Engineer: The target is a helix-turn-helix transcriptional regulator from Bacillus: MLNIEDRYLLHMQLTKQRKMKIKEIAESVYRTPSLISRYFNGKCNVSAEVENALVNLNKDTPGI

The starting design is an antibody Fv: VH: QVQLLESGGGLVQPGGSLRLSCAASGFTFSFYYISWVRQAPGKGLEWVSGIQSKPPSTYYADSVKGRFTISRDNSKNTLYLQMNSLRAEDTAVYYCARLGYGLDDYILLDYWGQGTLVTVSS VL: QSVLTQPPSASGTPGQRVTISCSGSSSNIGSNDVSWYQQLPGTAPKLLIYKNNNRPSGVPDRFSGSKSGTSASLAISGLQSEDEADYYCSADGSGPYSDVFGGGTKLTVL

Structure prediction before any mutation:
């Protein structure tokens, strides 16, 4: 499980750098927006599979 | 308890330089992305610059690129804005603001300082 | 010019409902959530509305927001004299970490 700082950074990078909405992030990993927001804020955990999928969203270089 | 306090504003001539500071307390400063946002007298807000802690990355509005440099010193809980080649249109109150979680875990500028006035005038 | 367009002023009398519009484009409001800030005279901006219609703790429920297409609206029902302030809309800009703001609306309570 990523620590709280790394969750914050991942959340920032997906939403502010890659311009993904929380809804789009959640749909990409087949989860609700509420669960994903709570995960990022450290209020719950997700499976290792879901966390790896979230990390992988940040590895692609988005087009303009 | 979260506090941001800007300082270093003043009167400066066009082409001059000024360094702004933002002292942070009540939170783990090194965690957060912090922005500078400015407000010209009688005008709206304009995002100026921001800095991420990890990886260390800096971001600038086109209007200030090449003239302003954002930096941070995490050991002093302090954010800086070095402003060079100042112009009359840079006259504004400069705020620092934290990008954090609001209610419902949404990322937004959740805490703002009180601002410091920069006046660029001959 | 501000990136988001707001009327420069609005007014109402106590008890009335007023709305403040915010117009943008597909690259900001059309793609992103809208926030609203209240700036009382001589003070820093304070978050009033986020995620289009959510209120932080301490903001009365007479403040509400909405978003449709590339436009957003702030509504204030039951207008009170302490609501006299400047109001700014905001959304994510197209660049990384960039934010865009409206030019502000000065609300006068008559």
């Amino acid at each position: 499980m990523l620590n709280i700082e790394d969750r914050y950074l991942l959340h920032m990078q997906l939403t502010k750098q890659r311009k993904m909405k929380i809804k789009e992030i959640a749909e990409s990993v087949y989860r609700t927006p509420s669960l994903i927001s709570r995960y990022f804020n450290g209020k719950c955990n997700v499976s290792a599979e879901v966390e790896n999928a979230l990390v992988n969203l940040n590895k692609d270089t988005p087009g303009i | 308890q979260v506090q941001l306090l800007e300082s270093g504003g003043g009167l400066v001539q066009p082409g001059g330089s000024l360094r702004l500071s933002c002292a942070a307390s009540g939170f783990t400063f090194s965690f957060y992305y912090i922005s500078w946002v400015r407000q010209a007298p009688g005008k709206g807000l304009e995002w100026v610059s921001g800095i991420q802690s990890k990886p260390p990355s800096t971001y600038y509005a086109d209007s200030v690129k090449g003239r302003f440099t954002i930096s941070r010193d995490n050991s002093k809980n302090t954010l800086y804005l070095q402003m060079n080649s100042l112009r009359a249109e840079d006259t504004a109150v400069y705020y620092c603001a934290r990008l954090g979680y609001g209610l419902d875990d949404y990322i937004l500028l959740d805490y703002w300082g009180q601002g410091t006035l920069v006046t660029v005038s001959s | 010019q501000s990136v988001l367009t707001q009327p420069p002023s609005a007014s109402g009398t106590p008890g009335q409902r007023v709305t403040i519009s915010c117009s943008g484009s597909s690259s900001n409001i059309g793609s992103n959530d809208v926030s609203w800030y209240q700036q009382l005279p001589g003070t820093a901006p304070k978050l009033l509305i986020y995620k289009n219609n959510n209120r932080p703790s301490g903001v009365p429920d007479r403040f509400s927001g909405s978003k449709s297409g590339t436009s957003a609206s702030l509504a204030i029902s039951g207008l009170q004299s302490e609501d006299e302030a400047d109001y700014y809309c905001s959304a994510d800009g197209s660049g990384p970490y960039s934010d865009v703001f409206g030019g502000g609306t000065k609300l006068t309570v008559l």

How does it sit?

Analyst: Structures and outcomes here are all computed, with each effect judged by comparing modelled interfaces, not by measurement. Numbering runs sequentially along each chain. The heavy loops cover the target helix bearing Tyr8, Leu9 and Met12, and reach across to target Asn41 and Lys43. The light loops meet target Lys16, Gln17, Lys19 and Lys21.

Engineer: Light Ser31, in CDR-L1, makes a backbone hydrogen bond with target Lys21. With Ser31Asn, is binding tightened or loosened?

Analyst: Seemingly neither, in the prediction. Asparagine keeps the bond, which probably depends little on the side chain. The starting design remains the running best.

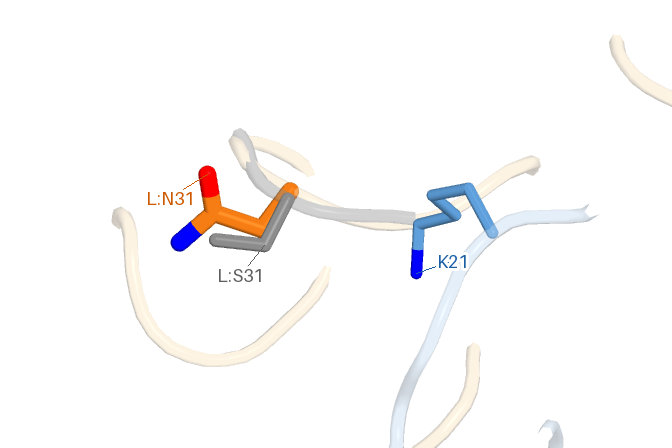
Light Ser31Asn beside target Lys21, with the old side chain gray, the new one orange and target residues blue. The close-ups each come from a single predicted structure, whose polar contacts are dashed; only those that persist from model to model count as bonds in the text.

Engineer: Heavy Tyr32, in CDR-H1, rests against target Tyr8. How would you categorise Tyr32Phe?

Analyst: Affinity-neutral, as modelled, so it is not kept. Phenylalanine still meets Tyr8, and heavy Ile107 picks up target Lys16. The hydroxyl appears dispensable.

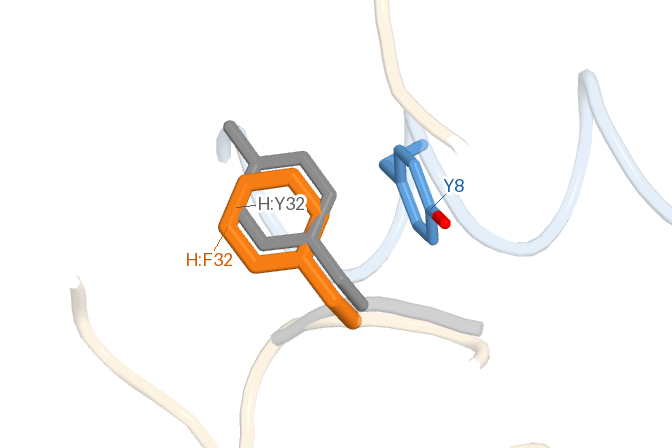
Heavy Tyr32Phe with target Tyr8.

Engineer: Next door, heavy Tyr33 has a backbone hydrogen bond with target Tyr8. Does Tyr33Asn raise, lower or preserve binding?

Analyst: It is predicted to lower it, and is dropped. The candidate has no reliable placement, so its contacts cannot be read. The ring may support the loop in a way that small, polar asparagine cannot.

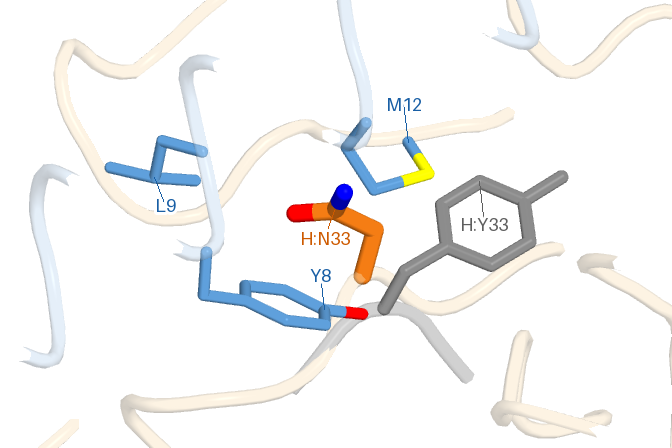
Heavy Tyr33Asn with target Tyr8, Leu9 and Met12.

Engineer: Heavy Ile107, in CDR-H3, lies against target Tyr8, His11 and Met12. Does Ile107Pro tighten or loosen the interaction?

Analyst: Tightens it greatly, by the look of the model, making this the running best. Proline keeps His11 and Met12 but leaves Tyr8. Heavy Tyr101 gains Met12 and heavy Asp105 gains target Arg38, while light Asp92 loses some packing on target Lys16. Proline restricts the backbone, so it may hold the loop in a shape that suits this helix.

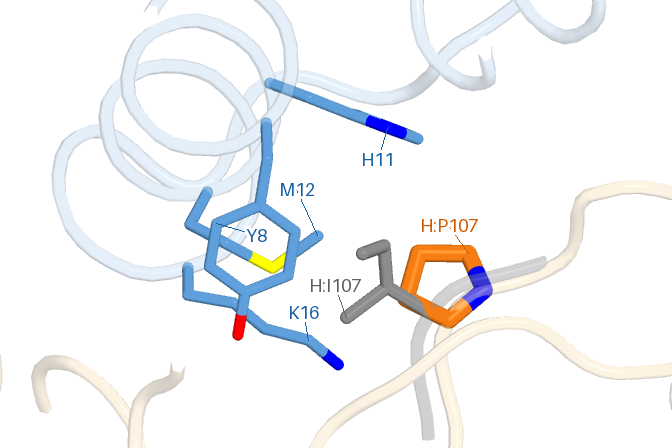
Heavy Ile107Pro with target Tyr8, His11, Met12 and Lys16.

Engineer: Heavy Lys54, in CDR-H2, now leans on target Leu9. Where does Lys54Tyr fall?

Analyst: Strongly affinity-reducing in the prediction, so lysine stays. Tyrosine only grazes Leu9, which heavy Pro55 now contacts, and the Arg38 contact disappears. A flexible, positive side chain probably suits the neighbourhood of target Glu5 and Asp6 better than a bulky ring.

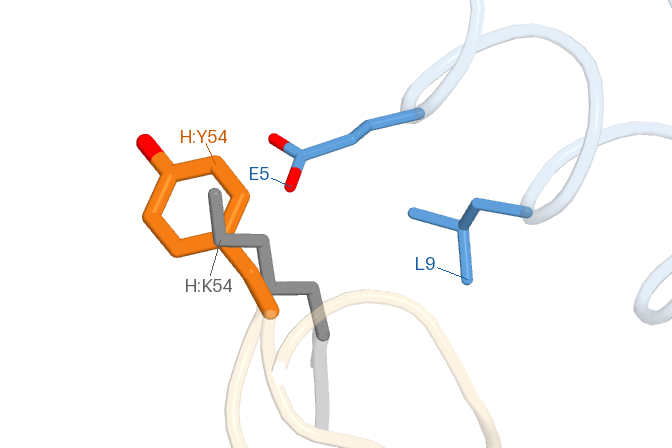
Heavy Lys54Tyr with target Glu5 and Leu9.

Engineer: Consider light Asn32Leu, in CDR-L1, where asparagine hydrogen-bonds to target Lys21. What happens to binding?

Analyst: Predicted binding falls sharply, and the candidate is discarded. Leucine hardly reaches Lys21, and heavy Asp105 again loses Arg38. A hydrocarbon side chain cannot accept a hydrogen bond from lysine, which likely explains the cost.

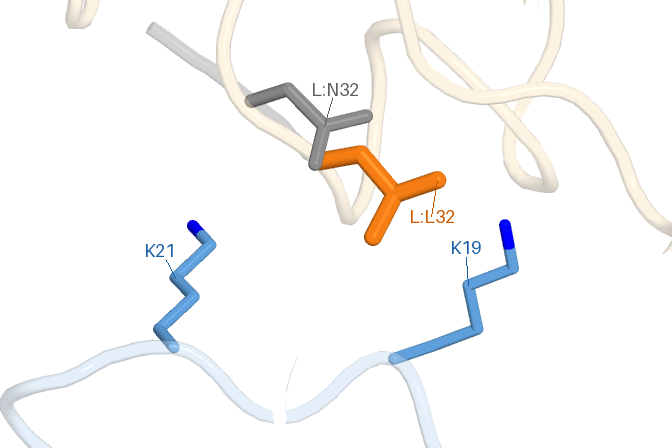
Light Asn32Leu with target Lys19 and Lys21.

Engineer: Heavy Phe31, in CDR-H1, covers target Ile4, Glu5 and Tyr8. Is binding tighter or looser with Phe31Ile?

Analyst: Neither, as computed, and the running best stands. Isoleucine keeps Glu5 and Tyr8 but misses Ile4, and heavy Tyr101 slips off Met12. A smaller hydrophobic group seems sufficient at this end of the helix.

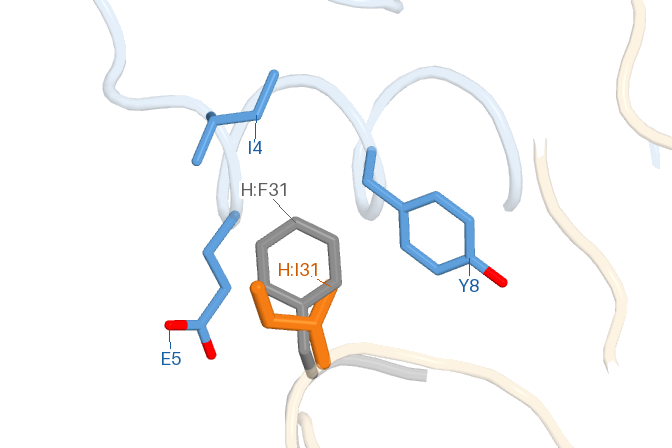
Heavy Phe31Ile with target Ile4, Glu5 and Tyr8.

Engineer: Heavy Gln52, in CDR-H2, sits against target Leu9. Which category fits Gln52Glu?

Analyst: Affinity-enhancing, by prediction, and it joins Pro107 in the running best. Glutamate only brushes target Gln13 and Gln17, while heavy Lys54 loses Leu9 and heavy Asp105 loses Arg38. These contacts do not explain the gain.

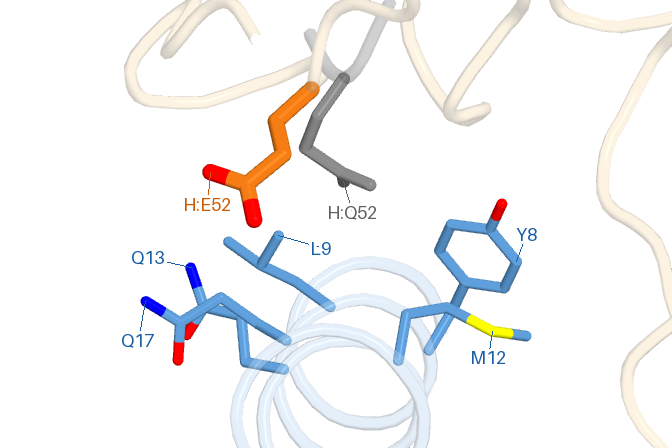
Heavy Gln52Glu with target Tyr8, Leu9, Met12, Gln13 and Gln17.

Engineer: Return to heavy Tyr32, still against target Tyr8. Does Tyr32Val raise, lower or preserve binding?

Analyst: It lowers modelled binding, so tyrosine stays. Valine scarcely reaches Tyr8, and heavy Tyr59 loses its contact with target Gln17. Since phenylalanine is tolerated, the aromatic ring is probably what matters.

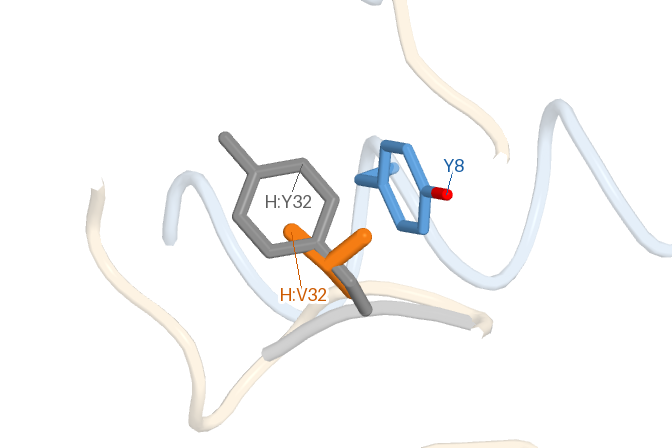
Heavy Tyr32Val with target Tyr8.

Engineer: Heavy Asp105, in CDR-H3, contacts target Ser37, hydrogen-bonds to Asn41 and forms a salt bridge with Lys43. Does Asp105Ser tighten or loosen things?

Analyst: Apparently neither, in the model, so it is not adopted. Serine retains Ser37 and the bond to Asn41 but gives up Lys43. That salt bridge seems to contribute little overall.

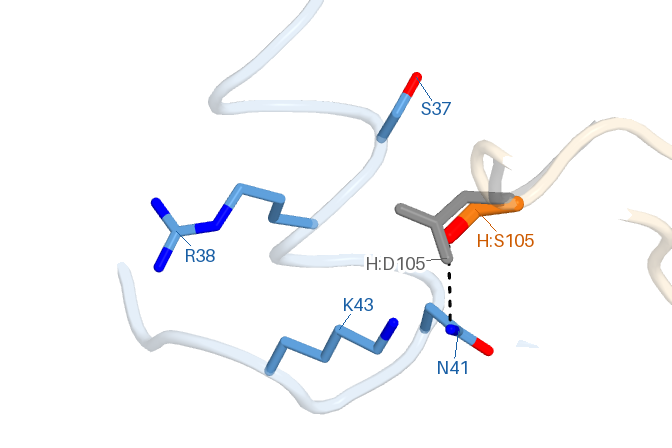
Heavy Asp105Ser with target Ser37, Arg38, Asn41 and Lys43.

Engineer: Light Asp92, in CDR-L3, forms salt bridges with target Lys16 and Lys19. Categorise Asp92Tyr.

Analyst: Predicted to be heavily affinity-reducing, and set aside. Tyrosine lies against Lys16 but makes neither bridge. Light Asp99 pairs with Lys16 instead, and heavy Asp105 gains a bond to target Ser37. However, the links from heavy Tyr101 to target His11, heavy Asp105 to target Lys43, and light Asn32 to target Lys21 all go. Swapping a compact negative group for a ring between two lysines plausibly unsettles the wider interface.

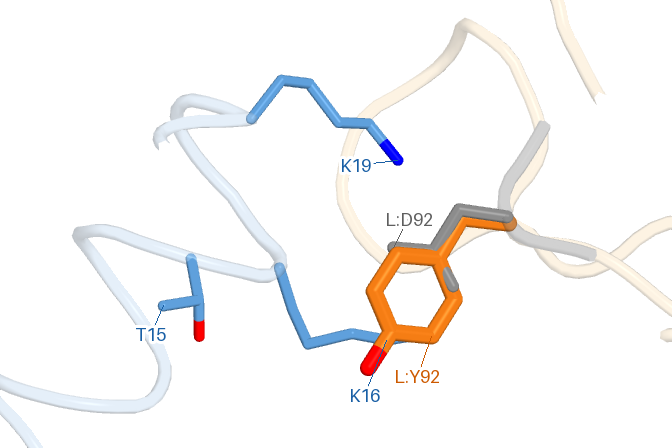
Light Asp92Tyr with target Thr15, Lys16 and Lys19.

Engineer: Consider heavy Glu52Asn, given that glutamate just skims target Gln13 and Gln17. How does binding respond?

Analyst: It is expected to drop, so glutamate is retained. Asparagine makes only glancing contact with target Leu9 and Gln13. Both neutral amides trail glutamate, which suggests the charge helps, though such faint contacts cannot establish why.

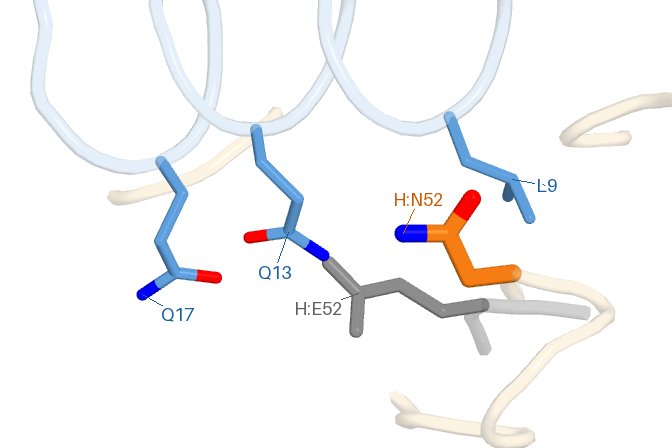
Heavy Glu52Asn with target Leu9, Gln13 and Gln17.

Engineer: Light Tyr97, in CDR-L3, lies across target Met12, Lys16 and Gln17, and its backbone hydrogen-bonds to that of Lys16. With Tyr97Gln, is binding tightened or loosened?

Analyst: Greatly loosened, going by the prediction, and the running best is unchanged. The model cannot place this candidate with confidence. The ring probably gives methionine and the hydrocarbon stem of lysine a broad surface that glutamine lacks.

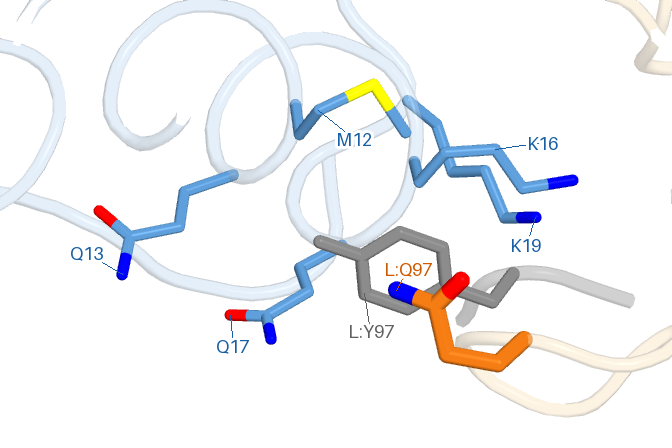
Light Tyr97Gln with target Met12, Gln13, Lys16, Gln17 and Lys19.

Engineer: Heavy Asp105 still engages target Ser37, Asn41 and Lys43. How does Asp105Thr classify?

Analyst: Affinity-enhancing, as computed, and it becomes the running best. Threonine touches only Asn41, which heavy Tyr101 releases, and light Asp99 gains a salt bridge with target Lys16. Serine also removes the charge without a predicted gain, so threonine's extra methyl group may be responsible, perhaps by shaping the loop.

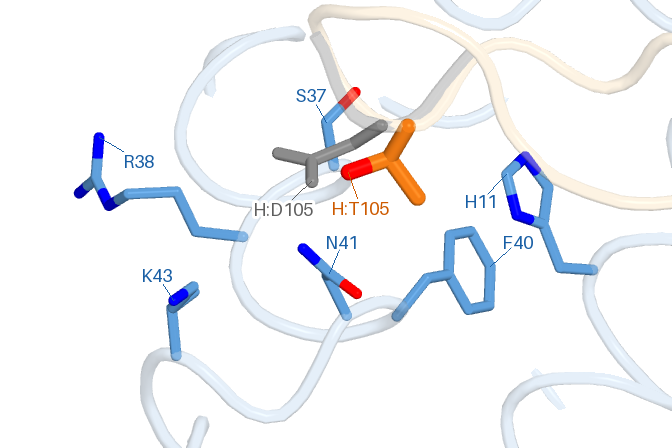
Heavy Asp105Thr with target His11, Ser37, Arg38, Phe40, Asn41 and Lys43.

Engineer: Heavy Leu99, in CDR-H3, nestles against target Met12 and Lys16 and has a backbone hydrogen bond with Tyr8. Does Leu99Gln raise, lower or preserve binding?

Analyst: It lowers predicted binding steeply, so leucine stays. No dependable arrangement of the complex emerges. A polar amide is probably a poor fit for the hydrophobic patch around Met12.

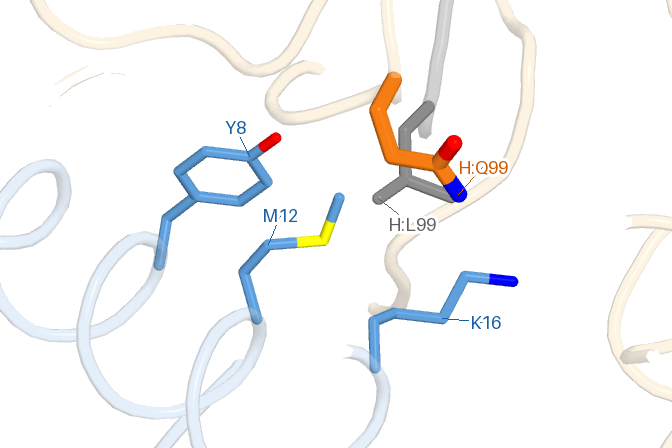
Heavy Leu99Gln with target Tyr8, Met12 and Lys16.

Engineer: Which design comes out best overall?

Analyst: The one carrying heavy Gln52Glu + Asp105Thr + Ile107Pro. It is predicted to bind far better than the starting design, with a confidently modelled interface in which heavy Glu52 contacts target Leu9 and hydrogen-bonds to Gln13. Its sequence is: VH: QVQLLESGGGLVQPGGSLRLSCAASGFTFSFYYISWVRQAPGKGLEWVSGIESKPPSTYYADSVKGRFTISRDNSKNTLYLQMNSLRAEDTAVYYCARLGYGLDTYPLLDYWGQGTLVTVSS VL: QSVLTQPPSASGTPGQRVTISCSGSSSNIGSNDVSWYQQLPGTAPKLLIYKNNNRPSGVPDRFSGSKSGTSASLAISGLQSEDEADYYCSADGSGPYSDVFGGGTKLTVL

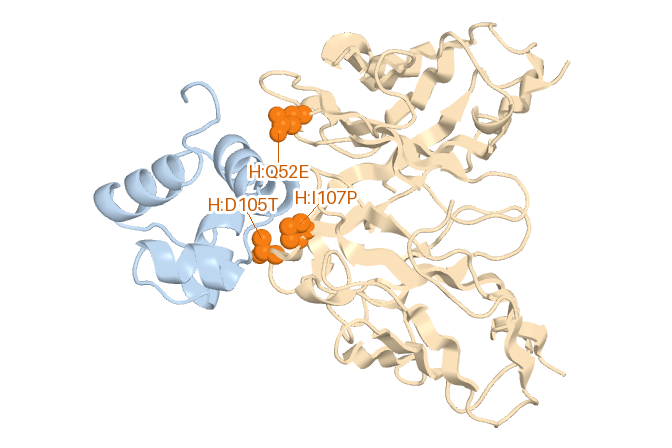
The whole final complex, with the target pale blue, the binder pale orange and side chains that differ from the start as orange spheres.

Engineer: So what does this target want from a binder?

Analyst: The predictions favor hydrophobic cover over target Tyr8, His11 and Met12: an aromatic ring at heavy 32, leucine at heavy 99, proline at heavy 107, and tyrosine at heavy 33 and light 97. They favor charged or polar partners for the target's lysines, with light Asp92 facing Lys16 and Lys19, and light Asn32 facing Lys21. Around the edges, they prefer glutamate at heavy 52, lysine at heavy 54 near target Asp6, and threonine at heavy 105 against target Asn41. Heavy 31 and light 31 tolerate the substitutions tried, and the salt bridge to target Lys43 looks expendable.

They weigh against shrinking the central rings, putting polar amides into the hydrophobic patch, and replacing heavy Lys54, light Asn32 or light Asp92 with bulkier, less polar side chains.